Nanobody variants against the D-galactonate repressor DgoR

The target is DgoR, the D-galactonate repressor of Enterobacteriaceae. The sequence used here may represent just one domain of the protein.

Target sequence: MTLNKTDRIVISLGKQIVSGKYVPGSALPAEAELCEEFETSRNIIREVFRSLMAKRLIEMKRYRGAFVAPRNQWNYLDTEVLQWVLENDYDRVLSAR

Starting nanobody (VHH, 120 residues): EVQLLESGGGEVQPGGSLRLSCAASGFTVSDYYMSWYRQAPGKQREWVSVISGEGETKYAESVKGRFTISRDNAKNTLYLQMSSLRAEDTAVYYCARLSPDDDVPPHMSWGQGTLVTVKP

Modelled complex:
Amino acid sequence: MTLNKTDRIVISLGKQIVSGKYVPGSALPAEAELCEEFETSRNIIREVFRSLMAKRLIEMKRYRGAFVAPRNQWNYLDTEVLQWVLENDYDRVLSAR
Amino acid sequence: EVQLLESGGGEVQPGGSLRLSCAASGFTVSDYYMSWYRQAPGKQREWVSVISGEGETKYAESVKGRFTISRDNAKNTLYLQMSSLRAEDTAVYYCARLSPDDDVPPHMSWGQGTLVTVKP
């Protein structure tokens, strides 16, 4: 499977959300900061946000940006969400030793 | 105590079929997202299929059209019907229960797995 830049950023942020680096109710970095961090355009970041919203991992709040959604709203039928849950669960077990 | 017991694995020729079962105890399968995962030798565990409490299903692209997830609520048992099996389907297959919690990241409860071997 070939990953484009949008897909790579979705995976990076998605894993951070699922792992709890960004907790429900907290804001993601602003668009400008994400553009700088990932060396990409605003159009790409908007696609990333659209993908994360489709997974129900984030909500857009008018004039305030993107916020992590409550965990009971996350789309656990999304194939990537389930994969990220698996990966985070595995890492958590290793860390707990 | 939550327990998941997989069965139905075995050796099969390419193109063959198997049905895996996951007998659950300590909870009601229809109250949870239930999944099948698999782990091939030397590889990371990967998602195969999921069924929601309401019965909606999804499949990994690699198995779509060949595998069917289902459940029998009266027997509290999850199934994976596998057909058109290929060598790359060889793996230990795991049943998993997803338990999302608003206070902690989501986690899985796992069975012990059942081995499926597709002979070359």
């Amino acid at each position: 499977m070939t990953l484009n830049k949008t897909d790579r950023i979705v995976i990076s942020l998605g894993k951070q959300i699922v792992s709890g680096k960004y907790v429900p109710g907290s804001a993601l970095p602003a668009e400008a900061e994400l553009c700088e961090e990932f060396e990409t355009s605003r159009n790409i970041i908007r696609e990333v946000f659209r993908s994360l919203m489709a997974k129900r991992l984030i909500e857009m709040k008018r004039y305030r940006g993107a916020f992590v959604a409550p965990r009971n709203q996350w789309n656990y039928l999304d194939t990537e969400v389930l994969q990220w849950v698996l990966e985070n669960d595995y890492d958590r077990v290793l860390s707990a030793r | 105590e939550v327990q998941l017991l997989e069965s139905g694995g075995g050796e099969v020729q390419p193109g063959g079929s198997l049905r895996l079962s996951c007998a659950a105890s300590g909870f009601t399968v229809s109250d949870y997202y239930m999944s099948w995962y698999r782990q091939a030798p030397g590889k990371q565990r990967e998602w195969v299929s999921v069924i929601s409490g309401e019965g909606e299903t999804k499949y990994a692209e690699s198995v779509k059209g060949r595998f069917t997830i289902s459940r029998d609520n009266a027997k509290n048992t999850l199934y994976l019907q596998m057909s058109s099996l290929r060598a790359e389907d060889t793996a230990v297959y795991y049943c998993a229960r997803l338990s999302p919690d608003d206070d902690v990241p989501p986690h899985m409860s796992w069975g012990q797995g059942t081995l499926v071997t597709v002979k070359p």

The site on the target includes a loop bearing W74, Y76 and L77, and a helical surface formed by T79, L82, V85 and L86. Around this largely nonpolar patch lie polar and charged target residues, among them S19, R71, N72, D89 and R92. Numbering is sequential along each chain and follows no antibody scheme.

Nothing here is measured in a lab: all structures and outcomes are computed predictions. Each trial is made from, and compared with, the best design so far, called the template. At first this is the starting nanobody.

When it comes to the first trial, Y33V, V50M and V104Y, predicted binding gets worse. In the template, Y33 in CDR1 rests against target Y76 and L77, V50 in CDR2 meets target L77 and L82, and V104 in CDR3 only grazes target R71. The variant cannot be placed reliably on the target. Losing the ring at 33 or crowding position 50 could be responsible, but the mutations are not separated.

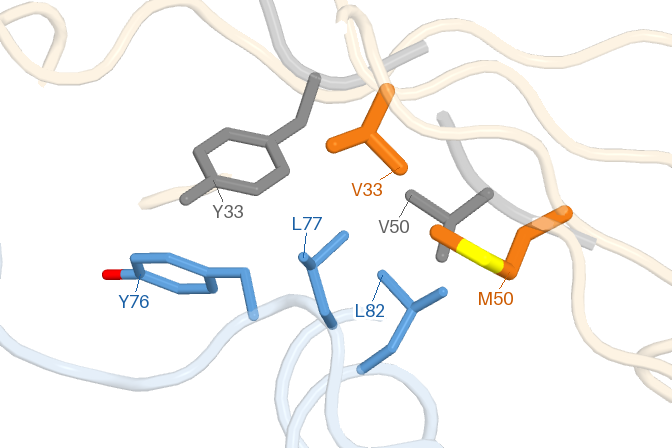
V50M and Y33V near target Y76, L77 and L82, with old side chains in gray, new ones in orange and target residues in blue. Each close-up shows one of several predicted models, with close polar atoms joined by dashes; the discussion ignores those that don't recur across predictions.

The predicted effect of D102S on binding is neutral. In CDR3, D102 hydrogen-bonds through its backbone to target R71, and also touches target N72 and bonds to its backbone. Serine keeps only the R71 bond, while new backbone bonds link binder V104 to target R71 and binder M108 to target D89. The N72 contacts appear dispensable or compensated, and the template is unchanged.

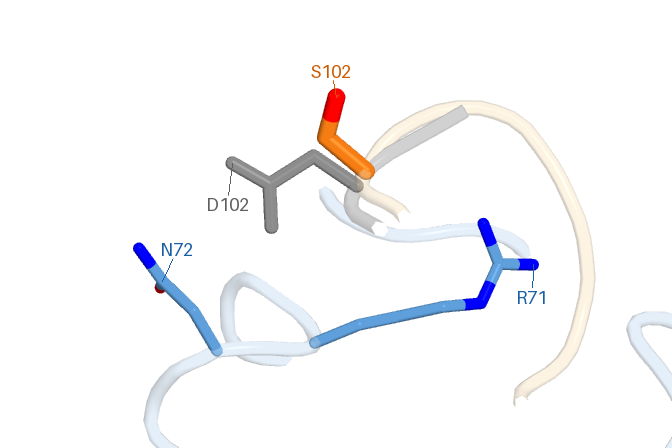
D102S beside target R71 and N72.

Next under evaluation are Y33F, L98M and D103L, and the result is a looser predicted binder than the template. Binder Y33 and CDR3 residue L98 both lie against target Y76 beforehand, whereas D103 hardly reaches target R71. No dependable pose emerges, so a disturbed fit around Y76 is only a possible cause.

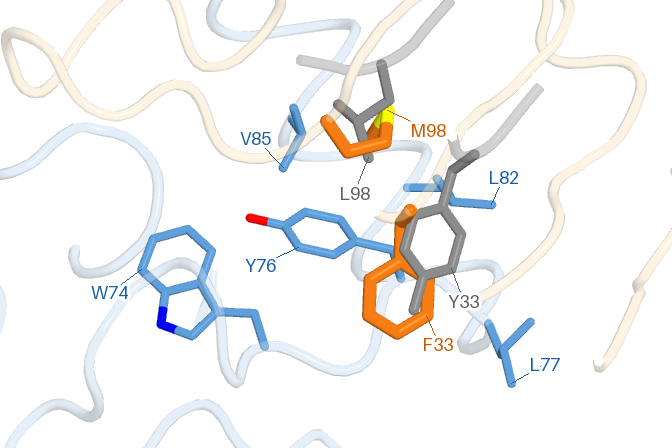
L98M and Y33F with target W74, Y76, L77, L82 and V85.

Predicted binding by the S52L, L98M and M108Y variant trails the template's by a wide margin. In the template, S52 in CDR2 brushes target L77, L98 meets target Y76, and M108 in CDR3 sits on target V85. The variant's position on the target is uncertain, and the loss cannot be assigned to any one mutation.

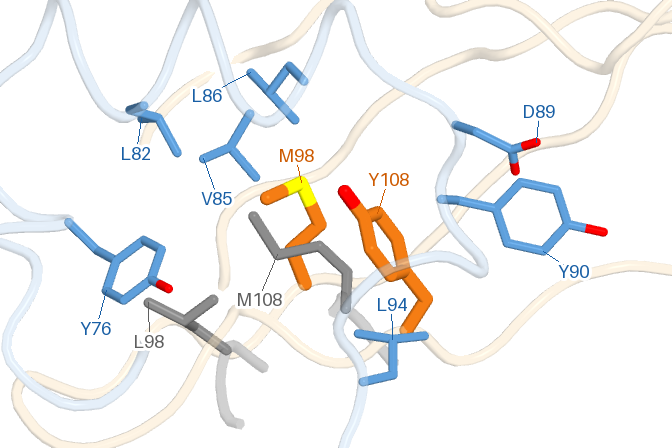
M108Y and L98M among target residues including Y76, L82, V85 and L86.

Modeling suggests that Y33Q, S35P and D102K together loosen binding. They remove the ring that covers target Y76 and L77, put proline at a CDR1 position with no stable target contact, and bring a positive charge toward target R71. Proline could distort the nanobody's own backbone, but without a trustworthy pose the cause stays open.

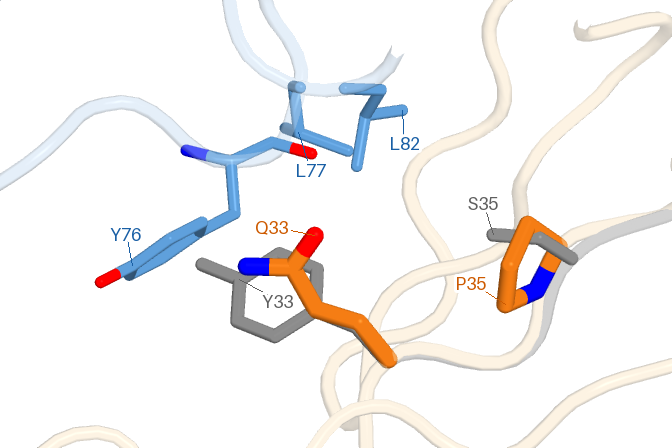
Y33Q and S35P laid onto the earlier design's pose, with target Y76, L77 and L82.

The predicted affinity conferred by V104I roughly equals that of the template. Where valine only skims target R71, isoleucine bonds to it through the backbone, which makes no direct use of the added carbon. Elsewhere, binder L98 and M108 gain contacts with target V85 and D89 respectively, and framework Y37 loses its hydrogen bond to the backbone of target L82. The mutation is not kept.

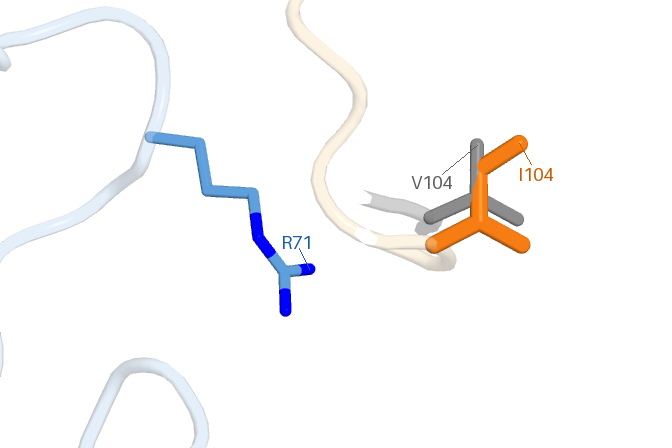
V104I beside target R71.

When it comes to M108Y alone, predicted binding gets better. Methionine touches only target V85, while tyrosine spreads over V85 and L86 and hydrogen-bonds to the backbone of target L82. Binder Y37 gives up its own bond to that backbone, and binder V104 gains a backbone bond to target R71. A broad ring probably covers this nonpolar helix face more fully. The result also points to S52L, L98M or the combination as the trouble in the earlier triple. M108Y is carried into the template.

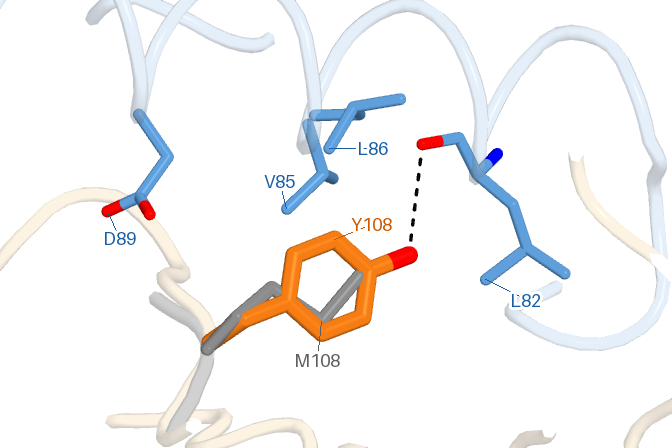
M108Y with target L82, V85, L86 and D89.

The computed effect of K58F on binding is strongly detrimental. In the template, this CDR2 lysine lies along target L77, and the variant yields no reliable complex. A flexible chain with a charged tip may fit where a rigid ring cannot, even next to a leucine.

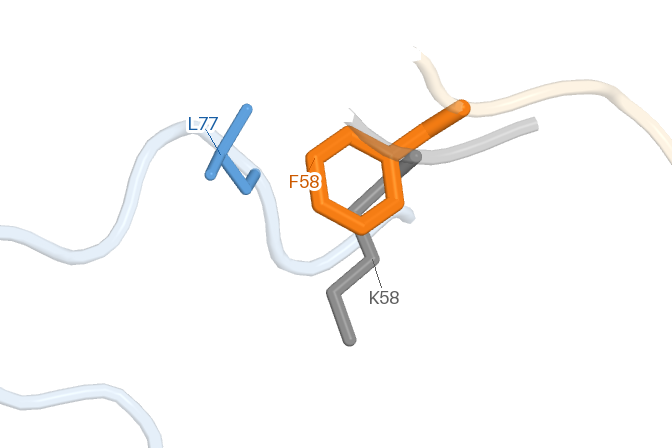
K58F beside target L77.

The next trial evaluates Y108F, and the resulting binder is predicted to be about as tight as the template. Phenylalanine loses the bond to the backbone of target L82, still covers V85 and L86, and bonds through its own backbone to target D89. This suggests that the ring matters more than the hydroxyl. The template keeps tyrosine.

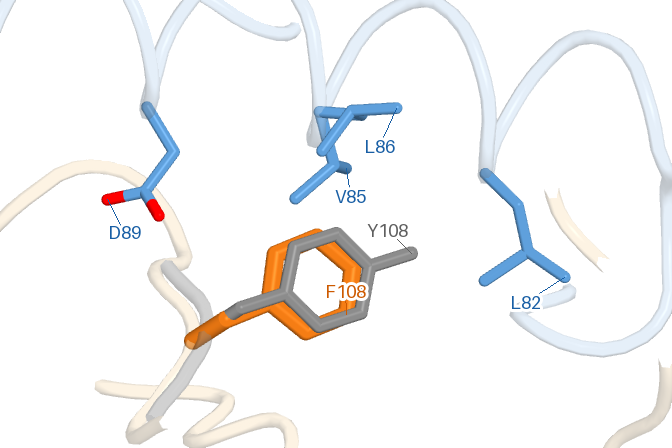
Y108F with target L82, V85, L86 and D89.

Predicted binding by the E56V, P100T and V104R variant surpasses that of the template. Position 56 in CDR2 still meets target L77, and position 100 in CDR3 still meets target Y76. Binder R104 retains the backbone bond to target R71, though its charge comes close to the similarly positive target R92, and binder Y108 loses its bond to target L82. Valine may suit a leucine neighbor better than glutamate does, but the contacts do not clearly explain the gain. All three mutations enter the template together.

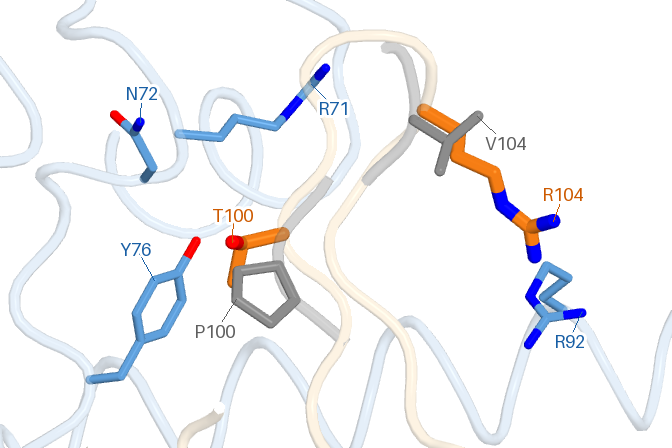
P100T and V104R with target R71, N72, Y76 and R92.

The modeled complex suggests that Y33Q, D103E and Y108W greatly loosen binding. Binder Q33 stays against target Y76 and bonds to its backbone, but no longer reaches L77. Binder E103 remains marginal to target R71, and W108 touches target L82 as well as V85. Uncovering L77 or overfilling the space at 108 may outweigh the new contacts.

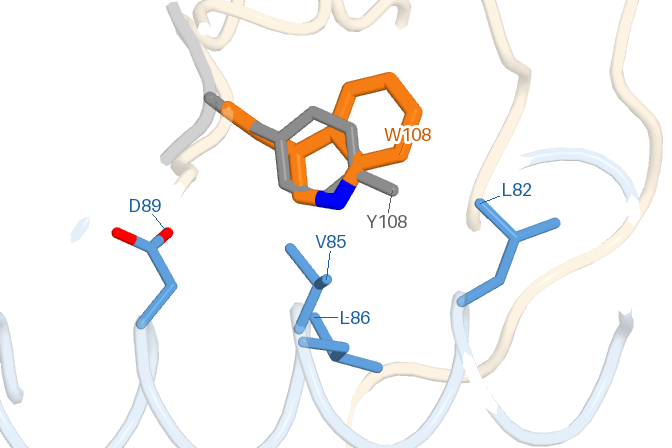
Y108W with target L82, V85, L86 and D89.

The expected affinity with V50Y falls far below that of the template. Tyrosine keeps valine's contacts with target L77 and L82 and adds a hydrogen bond to the L77 backbone. Binder D102 also gains contact with target R71. However, framework W47 comes away from target L82, and binder K58 from target L77. The larger side chain seems to make room at its neighbors' expense.

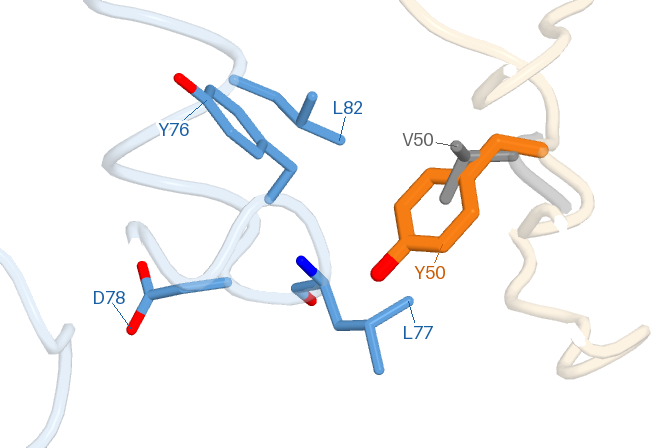
V50Y with target Y76, L77, D78 and L82.

With Y33F, D101Q and R104D, predicted binding gets worse. Binder F33 still covers target Y76 and L77, but in CDR3, Q101 loses a faint contact with target R71 and D104 loses the backbone bond to it. Binder V50 parts from target L77, while Y108 picks up target D89. The weaker hold on R71 may matter, though the missing hydroxyl at 33 cannot be excluded.

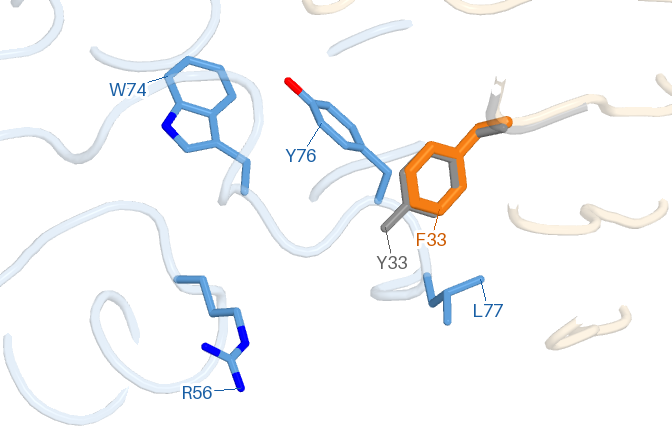
Y33F with target R56, W74, Y76 and L77.

The effect of D101G on modeled binding is neutral. Aspartate and glycine alike only graze target R71, so this side chain probably contributes little to the interface. The template retains D101.

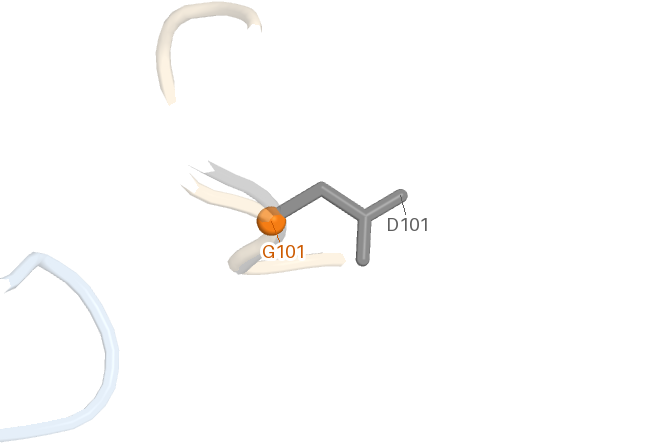
D101G, with no target residue near enough to draw.

Evaluating D102Y, P105Q and Y108R gives a binder predicted to be much looser than the template. The original CDR3 residues contact target R71, S19 and V85 respectively, and none of their replacements holds a steady contact. The pose shifts, bringing framework R45 onto target L86 while binder V50, T100 and R104 lose their respective contacts with target L77, Y76 and R71. A charge facing the nonpolar helix is a plausible cause, though it is not tested alone.

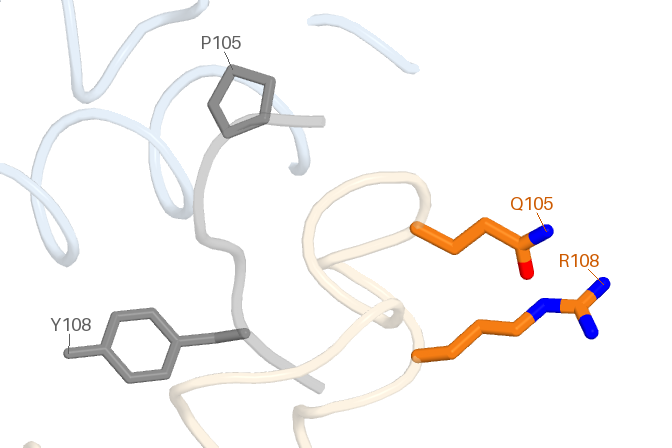
P105Q and Y108R, with the old binder laid onto the new pose and no target residue near enough to draw.

Predicted binding by the Y108A variant lags far behind the template's. The contact with target V85 disappears and the nanobody moves, so that A108 makes a backbone-to-backbone bond with target D91. Framework W110 loses its bond to target D89, and the binder's N-terminal residues meet target V93 and A96. A methyl group is apparently too small to hold the original arrangement.

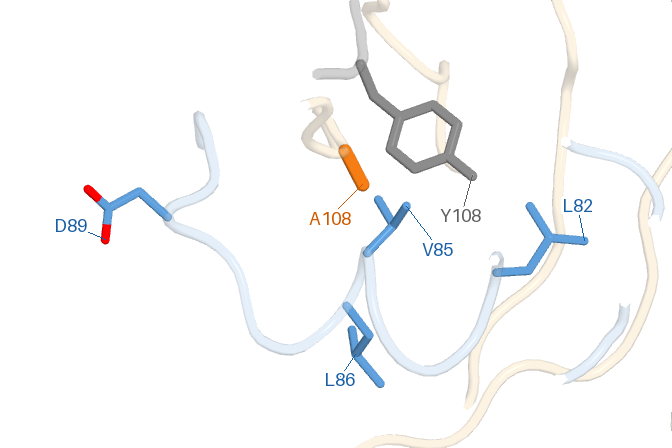
Y108A with target L82, V85, L86 and D89.

The modeled complex suggests that H107K loosens binding relative to the template. This CDR3 histidine makes only glancing contact with target D89 and R92. Lysine lies directly against R92, so repulsion between the positive charges is the likely cost.

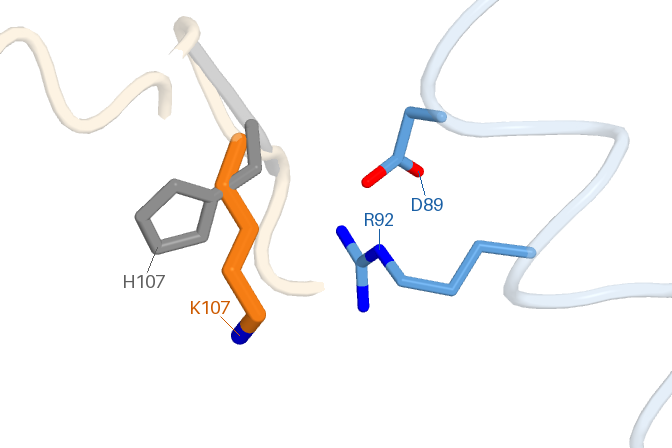
H107K with target D89 and R92.

The best design overall is the template carrying E56V, P100T, V104R and M108Y. It is predicted to bind far better than the starting nanobody, with moderate confidence in the modeled interface.

Final sequence: EVQLLESGGGEVQPGGSLRLSCAASGFTVSDYYMSWYRQAPGKQREWVSVISGEGVTKYAESVKGRFTISRDNAKNTLYLQMSSLRAEDTAVYYCARLSTDDDRPPHYSWGQGTLVTVKP

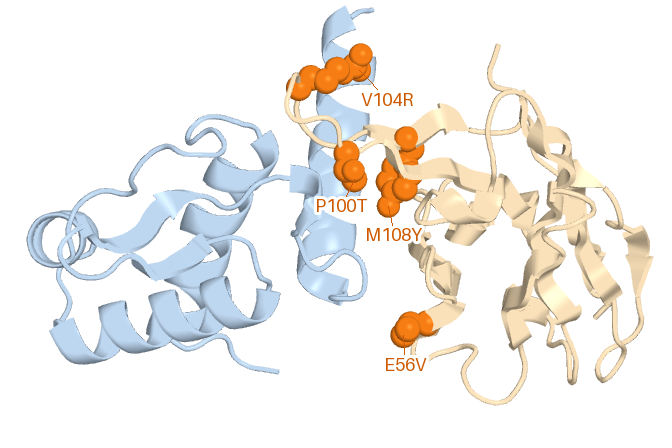
The final complex, with the target in pale blue, the binder in pale orange and side chains that differ from the start as orange spheres.

The predictions favor a binder that covers the target's nonpolar loop and helix with side chains of fitting size. The clearest preference is at binder position 108, facing target V85, where tyrosine or phenylalanine does best, methionine less well and alanine poorly. Framework Y37, W47 and W110 cover more of that helix. Binder Y33, L98, T100 and P106 surround target Y76, while V50, V56 and K58 meet target L77. Compact valine is favored at 50 and flexible lysine at 58. Y33 and L98 are best kept, although they are only ever changed alongside other residues.

At the polar edge, the favored design reaches target R71 through the backbone at 102 and 104, where some side-chain variation is tolerated, rests P105 on target S19, and bonds W110 to target D89. The predictions argue against aromatic bulk at 50 or 58, a very small residue at 108, and lysine at 107 beside target R92.